Our target was the large ribosomal subunit protein uL23 from bacteria, a component of the ribosome's large subunit.

Target sequence: MKDARDIIIRPLISEKSSDLMEDSKYTFVVSGKANKIEIKRALEEIFEVKVEAVNTINYKGKRKRLGRYPEGKQPSWKKAVITLAEGSKPIELFENR

The starting design was a minibinder, a small protein built from three helices.

Starting binder: SEAEMRRMMRDLAAKKAELRRAMADPGVSIPELRRMATRYRLSMQYMYPGPEYDPDIMRAYREMMAMVDRLDRRRNQ

Folding the sequences together gives this model.
């Protein structure tokens, strides 16, 4: 059983993800091996919220090497956009989000 | 902005202090302490955005979890 705390890597904060928060949608970088059920469970455990939906996009790691790099060497991760259910408390990492 | 950064730093310090107080409170469960430590890690990562793992943040997080693990073992004696 995967440890829920290890699935959620960090919040992803951008102008787009900040706009989504107005619609009860939160964006995280998550383990590339995690499925939607594991992501939902992890966030509900960490933040004690109710998750209605999880949408994921698989991404390769960023290119940081000068010169040539072999195929598949970049670490993979997922972008997870989480929709909270009606009545759920918000996810607040700082008081004045 | 500089003012926003200072406010975030105060908020982060307050979260750390809250976790330390919670670890000393026998009324706070081990699962709640782990949730608090995880949320503190995520707050640090929010303040210092970057790729998947920052080694300084992860070391601080591991140290906090080790303290919680030690407390868990003491409560089970």
């Amino acid at each position: 059983m995967k440890d829920a705390r290890d699935i959620i890597i960090r919040p992803l904060i951008s102008e787009k993800s900040s706009d989504l928060m107005e619609d009860s949608k939160y964006t995280f970088v998550v383990s590339g091996k995690a499925n939607k059920i594991e992501i939902k469970r992890a966030l509900e455990e960490i933040f004690e919220v109710k998750v209605e939906a999880v949408n994921t996009i698989n991404y390769k790691g960023k290119r940081k090497r000068l010169g040539r790099y072999p195929e598949g060497k970049q670490p993979s991760w997922k972008k997870a956009v989480i929709t909270l259910a009606e009545g759920s408390k918000p996810i607040e990492l700082f008081e004045n989000r | 902005s500089e003012a926003e950064m200072r406010r975030m730093m105060r908020d982060l310090a307050a979260k750390k202090a809250e976790l330390r107080r919670a670890m000393a409170d026998p009324g706070v469960s081990i699962p709640e302490l782990r949730r608090m430590a995880t949320r503190y890690r995520l707050s640090m990562q929010y303040m210092y955005p970057g790729p998947e793992y920052d080694p300084d943040i992860m070391r601080a997080y591991r140290e906090m979890m080790a303290m919680v693990d030690r407390l868990d073992r003491r409560r089970n004696q």

Every structure and every ranking in this talk came out of a prediction model; nothing here was measured at the bench.

In the starting model, the binder's second helix supplied most of the contacts. It lay against the target's Ile8 to Pro11 stretch, with Ile46 and Phe47 to one side and Leu93 and Phe94 to another. Binder Arg39, Arg41, Ser43 and Gln45 all had side chains hydrogen-bonded to target backbone, while Leu42 and Tyr46 sat among nonpolar residues. Helix 1 touched Phe94 and Asn96, and helix 3 added a few contacts of its own.

## Mutant 1: positions 12, 35 and 42

This mutant carried three substitutions: phenylalanine in place of Leu12, leucine in place of Arg35 and methionine in place of Leu42. Leu12 had grazed the target's Phe94. Arg35 lay on Glu45 and formed a salt bridge with Glu48. Leu42 was nestled among Ile8, Arg10 and Phe47.

The mutant underperformed the starting design in silico, so the start remained the current lead. Phe12 had no lasting contact, Leu35 touched Glu45 and Ile46, and Met42 met Ile8, Pro11 and Phe47. Losing the charge pairing with Glu48 may have hurt, but the three changes can't be separated.

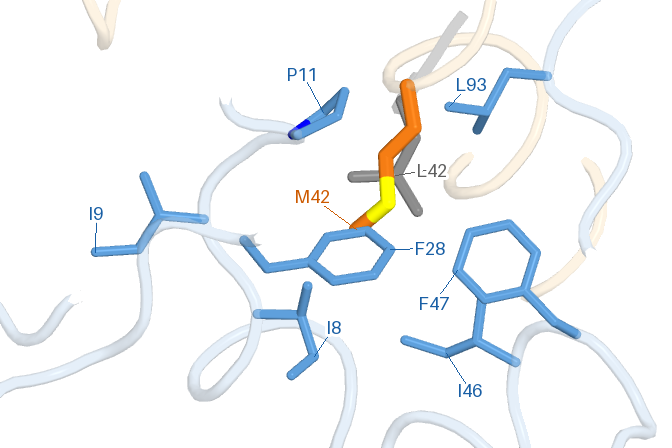
Methionine in place of Leu42, near target residues Ile8, Pro11 and Phe47; in the close-ups the old side chain is gray, the new one orange and the target blue. In every panel, a dashed line is a polar contact in that particular model; the discussion ignores those that don't recur across predictions.

## Mutant 2: positions 36, 41 and 45

Next came leucine in place of Met36, lysine in place of Arg41 and phenylalanine in place of Gln45. Met36 had no steady contact. Arg41's side chain hydrogen-bonded to the backbone of Arg5, Ile8 and Ile9, and Gln45's to the backbone of Ile9, while also touching Arg10 and Pro11.

In silico, this one underperformed by a wide margin, and the start stayed in the lead. The model never settled on a placement, so there were no new contacts to read. Swapping polar Gln45 for a greasy ring may have contributed, though the trio hides each share.

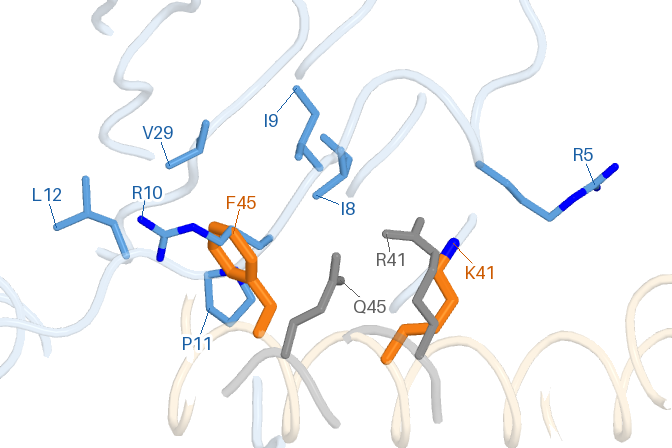
Phenylalanine in place of Gln45 and lysine in place of Arg41, laid onto the earlier design's pose near Ile8, Ile9, Arg10 and Pro11.

## Mutant 3: position 35

Here we had a single substitution, asparagine in place of Arg35, the residue that touched Glu45 and paired with Glu48.

It outperformed the start in silico by a large margin and became the current lead. Asn35's side chain hydrogen-bonded to the backbone of Glu45 and touched Ile46 as well. Elsewhere, Tyr46 reached Met21 and Lys15 paired with Glu95, while Gln45 lost its hydrogen bond to Ile9. A likely reason is that a small polar side chain suited this backbone better than a long charged one.

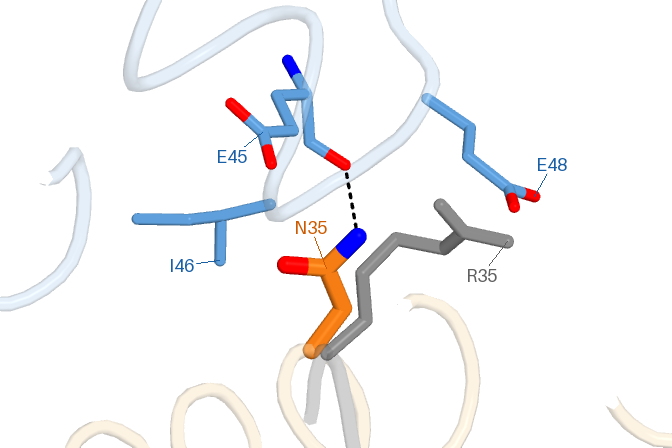
Asparagine in place of Arg35, beside target residues Glu45, Ile46 and Glu48.

## Mutant 4: position 18

On that new lead, tyrosine went in place of Glu18, a helix 1 residue whose negative charge sat close to the target's Glu95.

The result was a draw in silico, and the lead did not change. Tyr18 rested on Asn96. Lys15 traded its salt bridge with Glu95 for a hydrogen bond to that residue's backbone, and Tyr40 picked up Arg97. Relieving the like-charge clash was perhaps offset by the lost salt bridge.

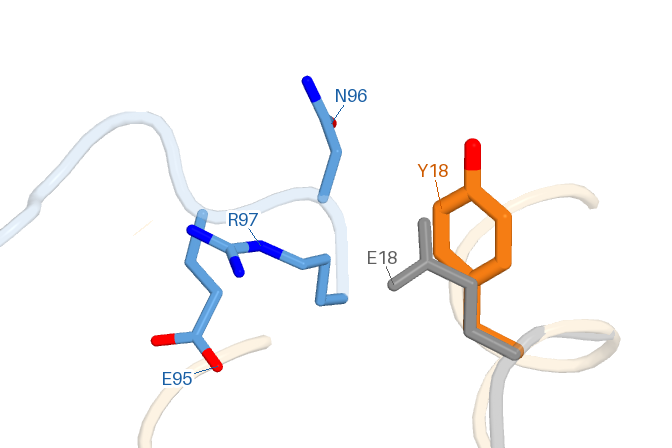
Tyrosine in place of Glu18, near target residues Glu95, Asn96 and Arg97.

## Mutant 5: positions 13, 40 and 50

Three substitutions arrived together: aspartate in place of Ala13, histidine in place of Tyr40 and alanine in place of Gly50. None of the old residues had a steady contact with the target.

The mutant outperformed the lead in silico and replaced it, so all three changes were carried forward. Yet the new residues didn't touch the target either, and Lys15 and Glu18 both moved out of reach of Glu95. The contacts don't explain the gain, and we can't say which substitution earned it.

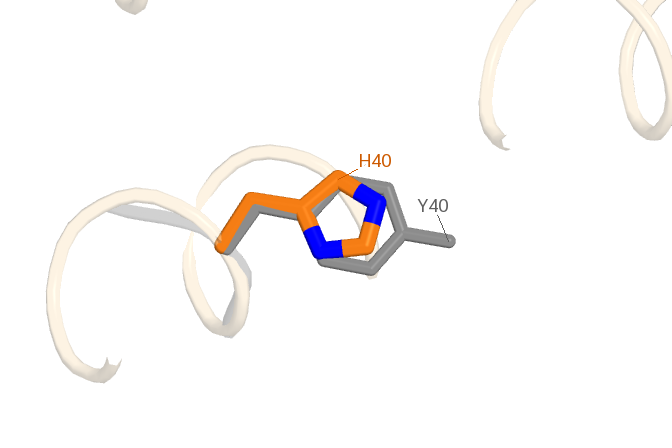
Histidine in place of Tyr40, with no target residue close enough to be drawn.

## Mutant 6: position 11

Serine took the place of Asp11 on helix 1. In the current lead, Asp11 had no steady contact.

In silico the two were level, and the lead stood. Ser11 did gain a hydrogen bond to the target's Glu95. One added polar contact at the edge of the interface was probably worth little.

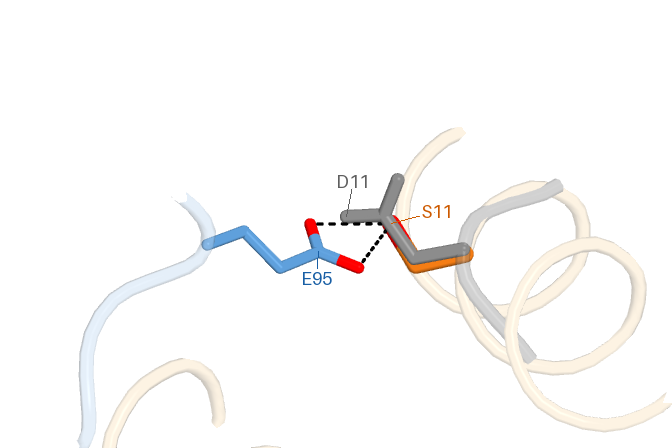
Serine in place of Asp11, beside target residue Glu95.

## Mutant 7: positions 41, 42 and 47

Back on helix 2, tyrosine replaced Arg41, lysine replaced Leu42 and arginine replaced Met47. Arg41 was hydrogen-bonding to the backbone of Ile8 and Ile9, Leu42 sat among Ile8, Arg10 and Phe47, and Met47 touched Phe94.

This mutant underperformed badly in silico and was dropped. No trustworthy placement emerged. Putting positive charges where Leu42 and Met47 had met nonpolar residues is a plausible cause, but the three effects are tangled.

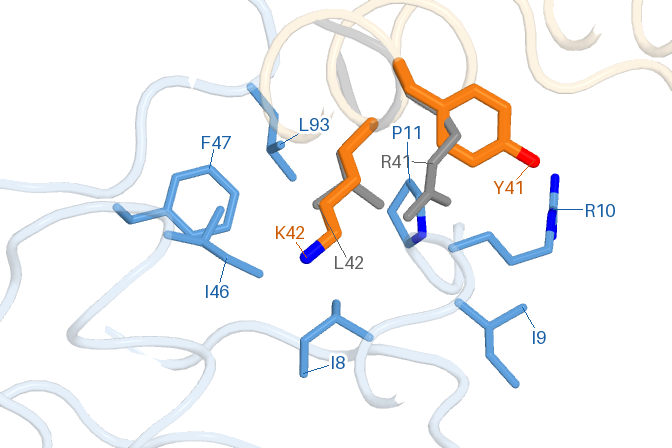
Lysine in place of Leu42 and tyrosine in place of Arg41, laid onto the earlier design's pose near Ile8, Ile9, Arg10 and Phe47.

## Mutant 8: position 45

Aspartate went in, alone, in place of Gln45, which was touching Arg10 and Pro11.

In silico it fell far short of the lead, which was kept. Asp45 still touched the same two residues, so the contacts don't explain so large a drop. The substitution did swap a neutral amide for a shorter, charged side chain.

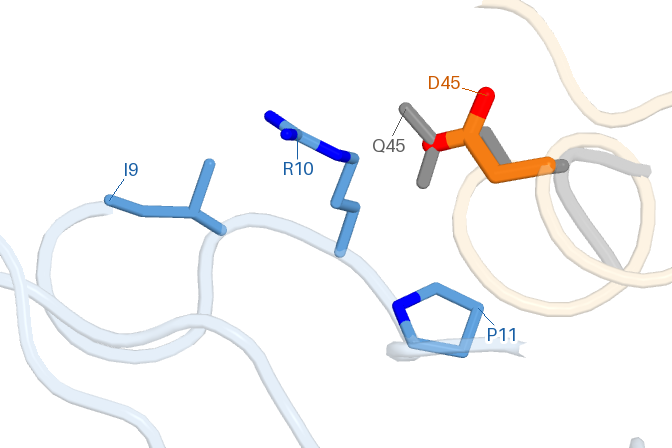
Aspartate in place of Gln45, near target residues Ile9, Arg10 and Pro11.

## Mutant 9: position 41

Phenylalanine stood in place of Arg41, this time with nothing else changed. Arg41 was hydrogen-bonded to the backbone of Ile8 and Ile9.

The mutant underperformed by a large margin in silico, and the lead held. Phe41 only grazed Ile9, although Lys15 regained its salt bridge with Glu95. Phenylalanine's side chain cannot hydrogen-bond to that backbone, which likely accounts for the loss.

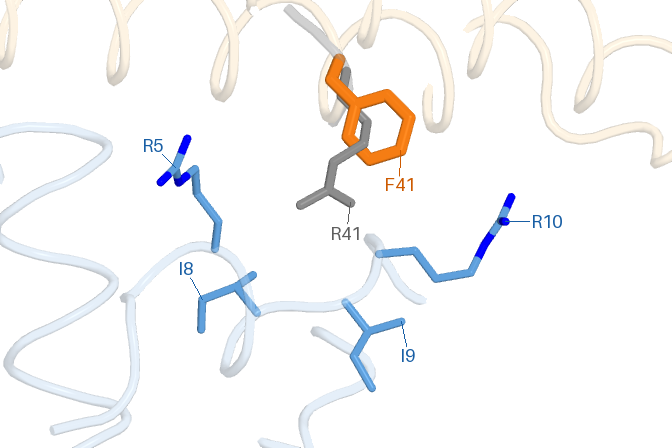
Phenylalanine in place of Arg41, near target residues Arg5, Ile8, Ile9 and Arg10.

## Mutant 10: positions 43, 45 and 46

This mutant combined leucine in place of Ser43, phenylalanine in place of Gln45 and tryptophan in place of Tyr46. Ser43 hydrogen-bonded to the backbone of Leu93, Gln45 touched Arg10 and Pro11, and Tyr46 sat among Pro11, Ile13, Met21, Leu93 and Phe94.

It underperformed in silico, leaving the lead in place. Trp46 kept all of Tyr46's neighbors, added Arg97 and hydrogen-bonded to Leu93's backbone. Phe45 kept its contacts too. Leu43 could only touch Leu93, so the lost serine hydrogen bond may be part of the answer.

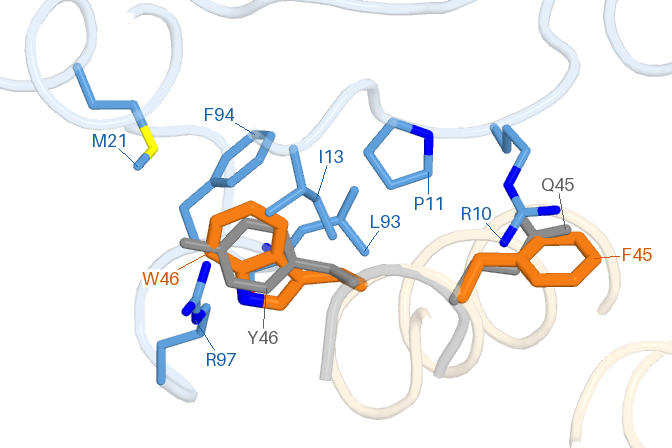
Tryptophan in place of Tyr46 and phenylalanine in place of Gln45, near Arg10, Pro11, Ile13, Leu93, Phe94 and Arg97.

## Mutant 11: positions 34, 46 and 61

Lysine replaced Arg34, arginine replaced Tyr46 and valine replaced Tyr61. Arg34 sat near the like-charged Arg5, Tyr61 brushed Arg5, and Tyr46 filled the nonpolar pocket just described.

In silico the lead outperformed this mutant and was retained. Arg46 lost Pro11 and Met21, Lys34 still faced Arg5, and Val61 touched nothing, though Asp69 gained a salt bridge with Arg5. A charged side chain probably suited the nonpolar pocket poorly, but the substitutions were not tested apart.

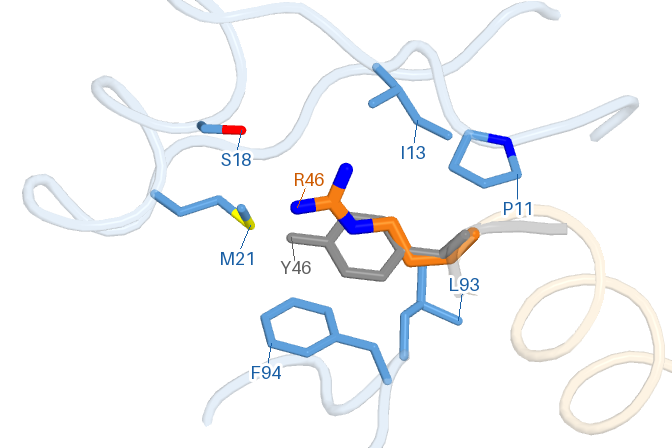
Arginine in place of Tyr46, near target residues Pro11, Ile13, Met21, Leu93 and Phe94.

## Mutant 12: position 46

Now methionine alone in place of Tyr46, with its contacts to Pro11, Ile13, Met21, Leu93 and Phe94.

It underperformed the lead in silico and went no further. Met46 kept every neighbor except Met21. It is nonpolar but has no aromatic ring, and that may be what was missed.

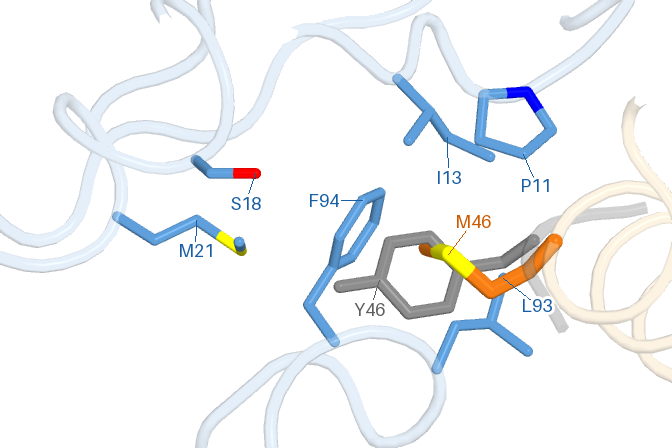
Methionine in place of Tyr46, near target residues Pro11, Ile13, Met21, Leu93 and Phe94.

## Mutant 13: positions 34, 42 and 49

Lysine stood in place of Arg34, tyrosine in place of Leu42 and aspartate in place of Pro49. Arg34 was near Arg5, Leu42 touched Ile8, Arg10 and Phe47, and Pro49 rested on Ile13.

The mutant trailed the lead by a wide margin in silico, so the lead stayed. Tyr42 actually gained contacts, including a hydrogen bond to Ile8's backbone, while Asp49 and Lys34 barely reached their old partners. A charge beside nonpolar Ile13 may have cost something; the blame can't be divided.

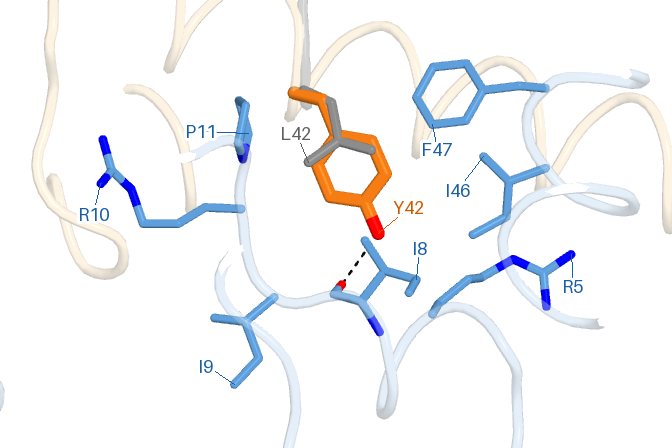
Tyrosine in place of Leu42, near target residues Ile8, Arg10, Pro11, Ile46 and Phe47.

## Mutant 14: positions 35, 41 and 49

Phenylalanine replaced Asn35, lysine replaced Arg41 and leucine replaced Pro49. Asn35 hydrogen-bonded to Glu45's backbone, Arg41 to that of Ile8 and Ile9, and Pro49 touched Ile13.

In silico this was another heavy underperformer, and the lead was unchanged. The model gave no dependable placement. Phenylalanine could not replace asparagine's hydrogen bond, which may have mattered, among other things.

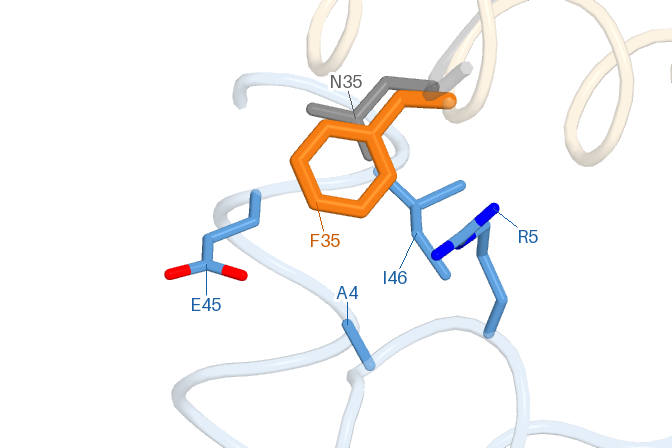
Phenylalanine in place of Asn35, near target residues Arg5, Glu45 and Ile46.

## Mutant 15: position 45

Leucine went in place of Gln45, again the neighbor of Arg10 and Pro11.

It underperformed in silico, and the lead carried on. Leu45 touched the same pair, so contacts alone don't account for the result. Losing the polar amide is one possible reason.

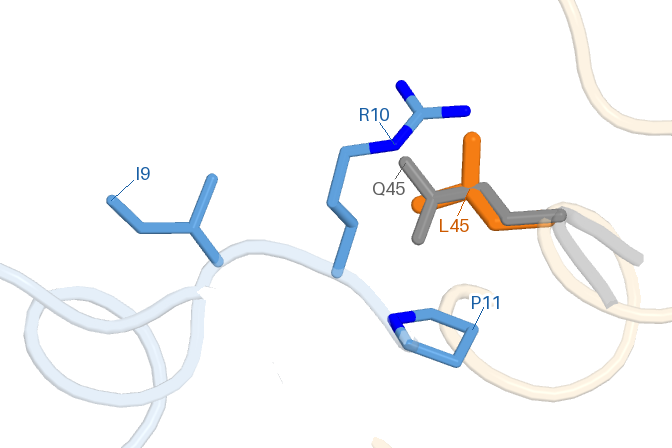
Leucine in place of Gln45, near target residues Ile9, Arg10 and Pro11.

## Mutant 16: position 46

Phenylalanine replaced Tyr46, a substitution that removes only the hydroxyl.

Neither version outperformed the other in silico, and the lead was kept. Phe46 touched all five of the old neighbors. The ring, rather than the hydroxyl, seems to do most of the work.

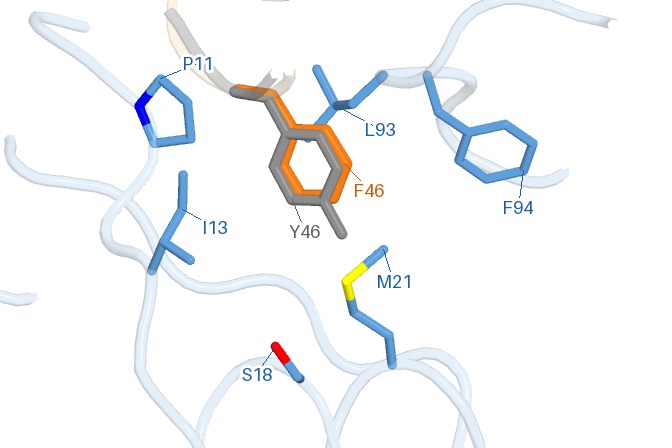
Phenylalanine in place of Tyr46, near target residues Pro11, Ile13, Met21, Leu93 and Phe94.

## Mutant 17: position 46

Glycine then stood in place of Tyr46, leaving no side chain among those five neighbors.

As modelled, it underperformed the lead, which remained. Gly46 merely grazed Pro11, Ile13, Leu93 and Phe94, and Asn35 lost its touch on Ile46. The missing nonpolar bulk is the likely reason.

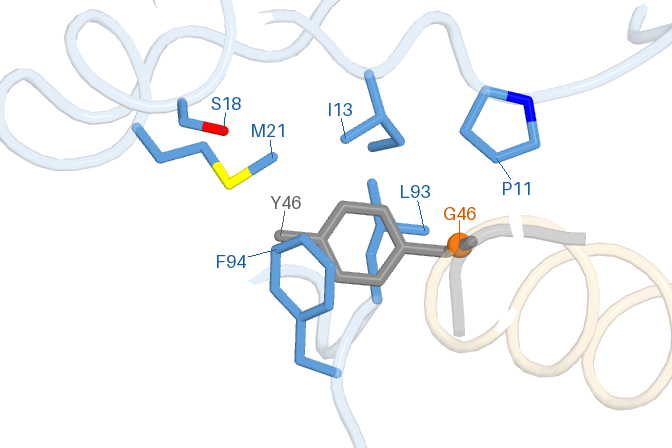
Glycine in place of Tyr46, near target residues Pro11, Ile13, Met21, Leu93 and Phe94.

## Mutant 18: positions 34, 38 and 45

Tyrosine replaced Arg34, isoleucine replaced Thr38 and glutamate replaced Gln45. Arg34 was near Arg5, Thr38 touched Arg5 and Ile46, and Gln45 touched Arg10 and Pro11.

The mutant underperformed in silico and was set aside. Ile38 and Glu45 kept their predecessors' contacts, Tyr34 just brushed Arg5, and Lys15 paired with Glu95 again. The contacts don't single out a cause.

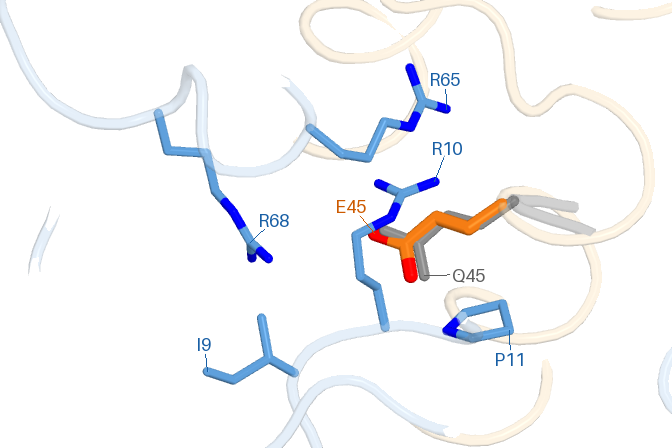
Glutamate in place of Gln45, near target residues Arg10, Pro11, Arg65 and Arg68.

## The final design

The best design overall was therefore mutant 5, which carried Asn35 from mutant 3 together with Asp13, His40 and Ala50. It outperformed the start in silico by a large margin, with a confidently predicted interface.

Final binder: SEAEMRRMMRDLDAKKAELRRAMADPGVSIPELRNMATRHRLSMQYMYPAPEYDPDIMRAYREMMAMVDRLDRRRNQ

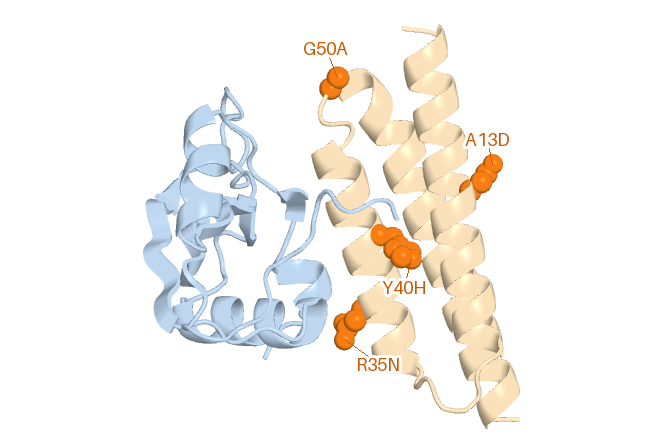
The whole final complex, with the target in pale blue, the binder in pale orange and the side chains that differ from the start as orange spheres.

## What this target wants from a binder

The predictions favor a helix whose side chains alternate between gripping exposed backbone and filling nonpolar pockets. At position 35, they favor a small polar residue, asparagine, that can hydrogen-bond to Glu45's backbone; leucine and phenylalanine fared poorly there, though always in company. At 41, they favor arginine, bonded to the backbone of Ile8 and Ile9. Phenylalanine alone was costly, and lysine and tyrosine appeared only in combinations that failed.

Position 46 calls for an aromatic ring among Pro11, Ile13, Met21, Leu93 and Phe94. Tyrosine and phenylalanine were equivalent, methionine and glycine were worse, and tryptophan and arginine remain unresolved because they came with other changes. At 45, glutamine was preferred: aspartate and leucine each did worse alone, for reasons the contacts don't show.

Leu42 and Ser43 are best left as they are, but that advice is softer, since their replacements were never tested singly. Finally, positions away from the target deserve attention too: the changes at 13, 40 and 50 helped as a set without touching it.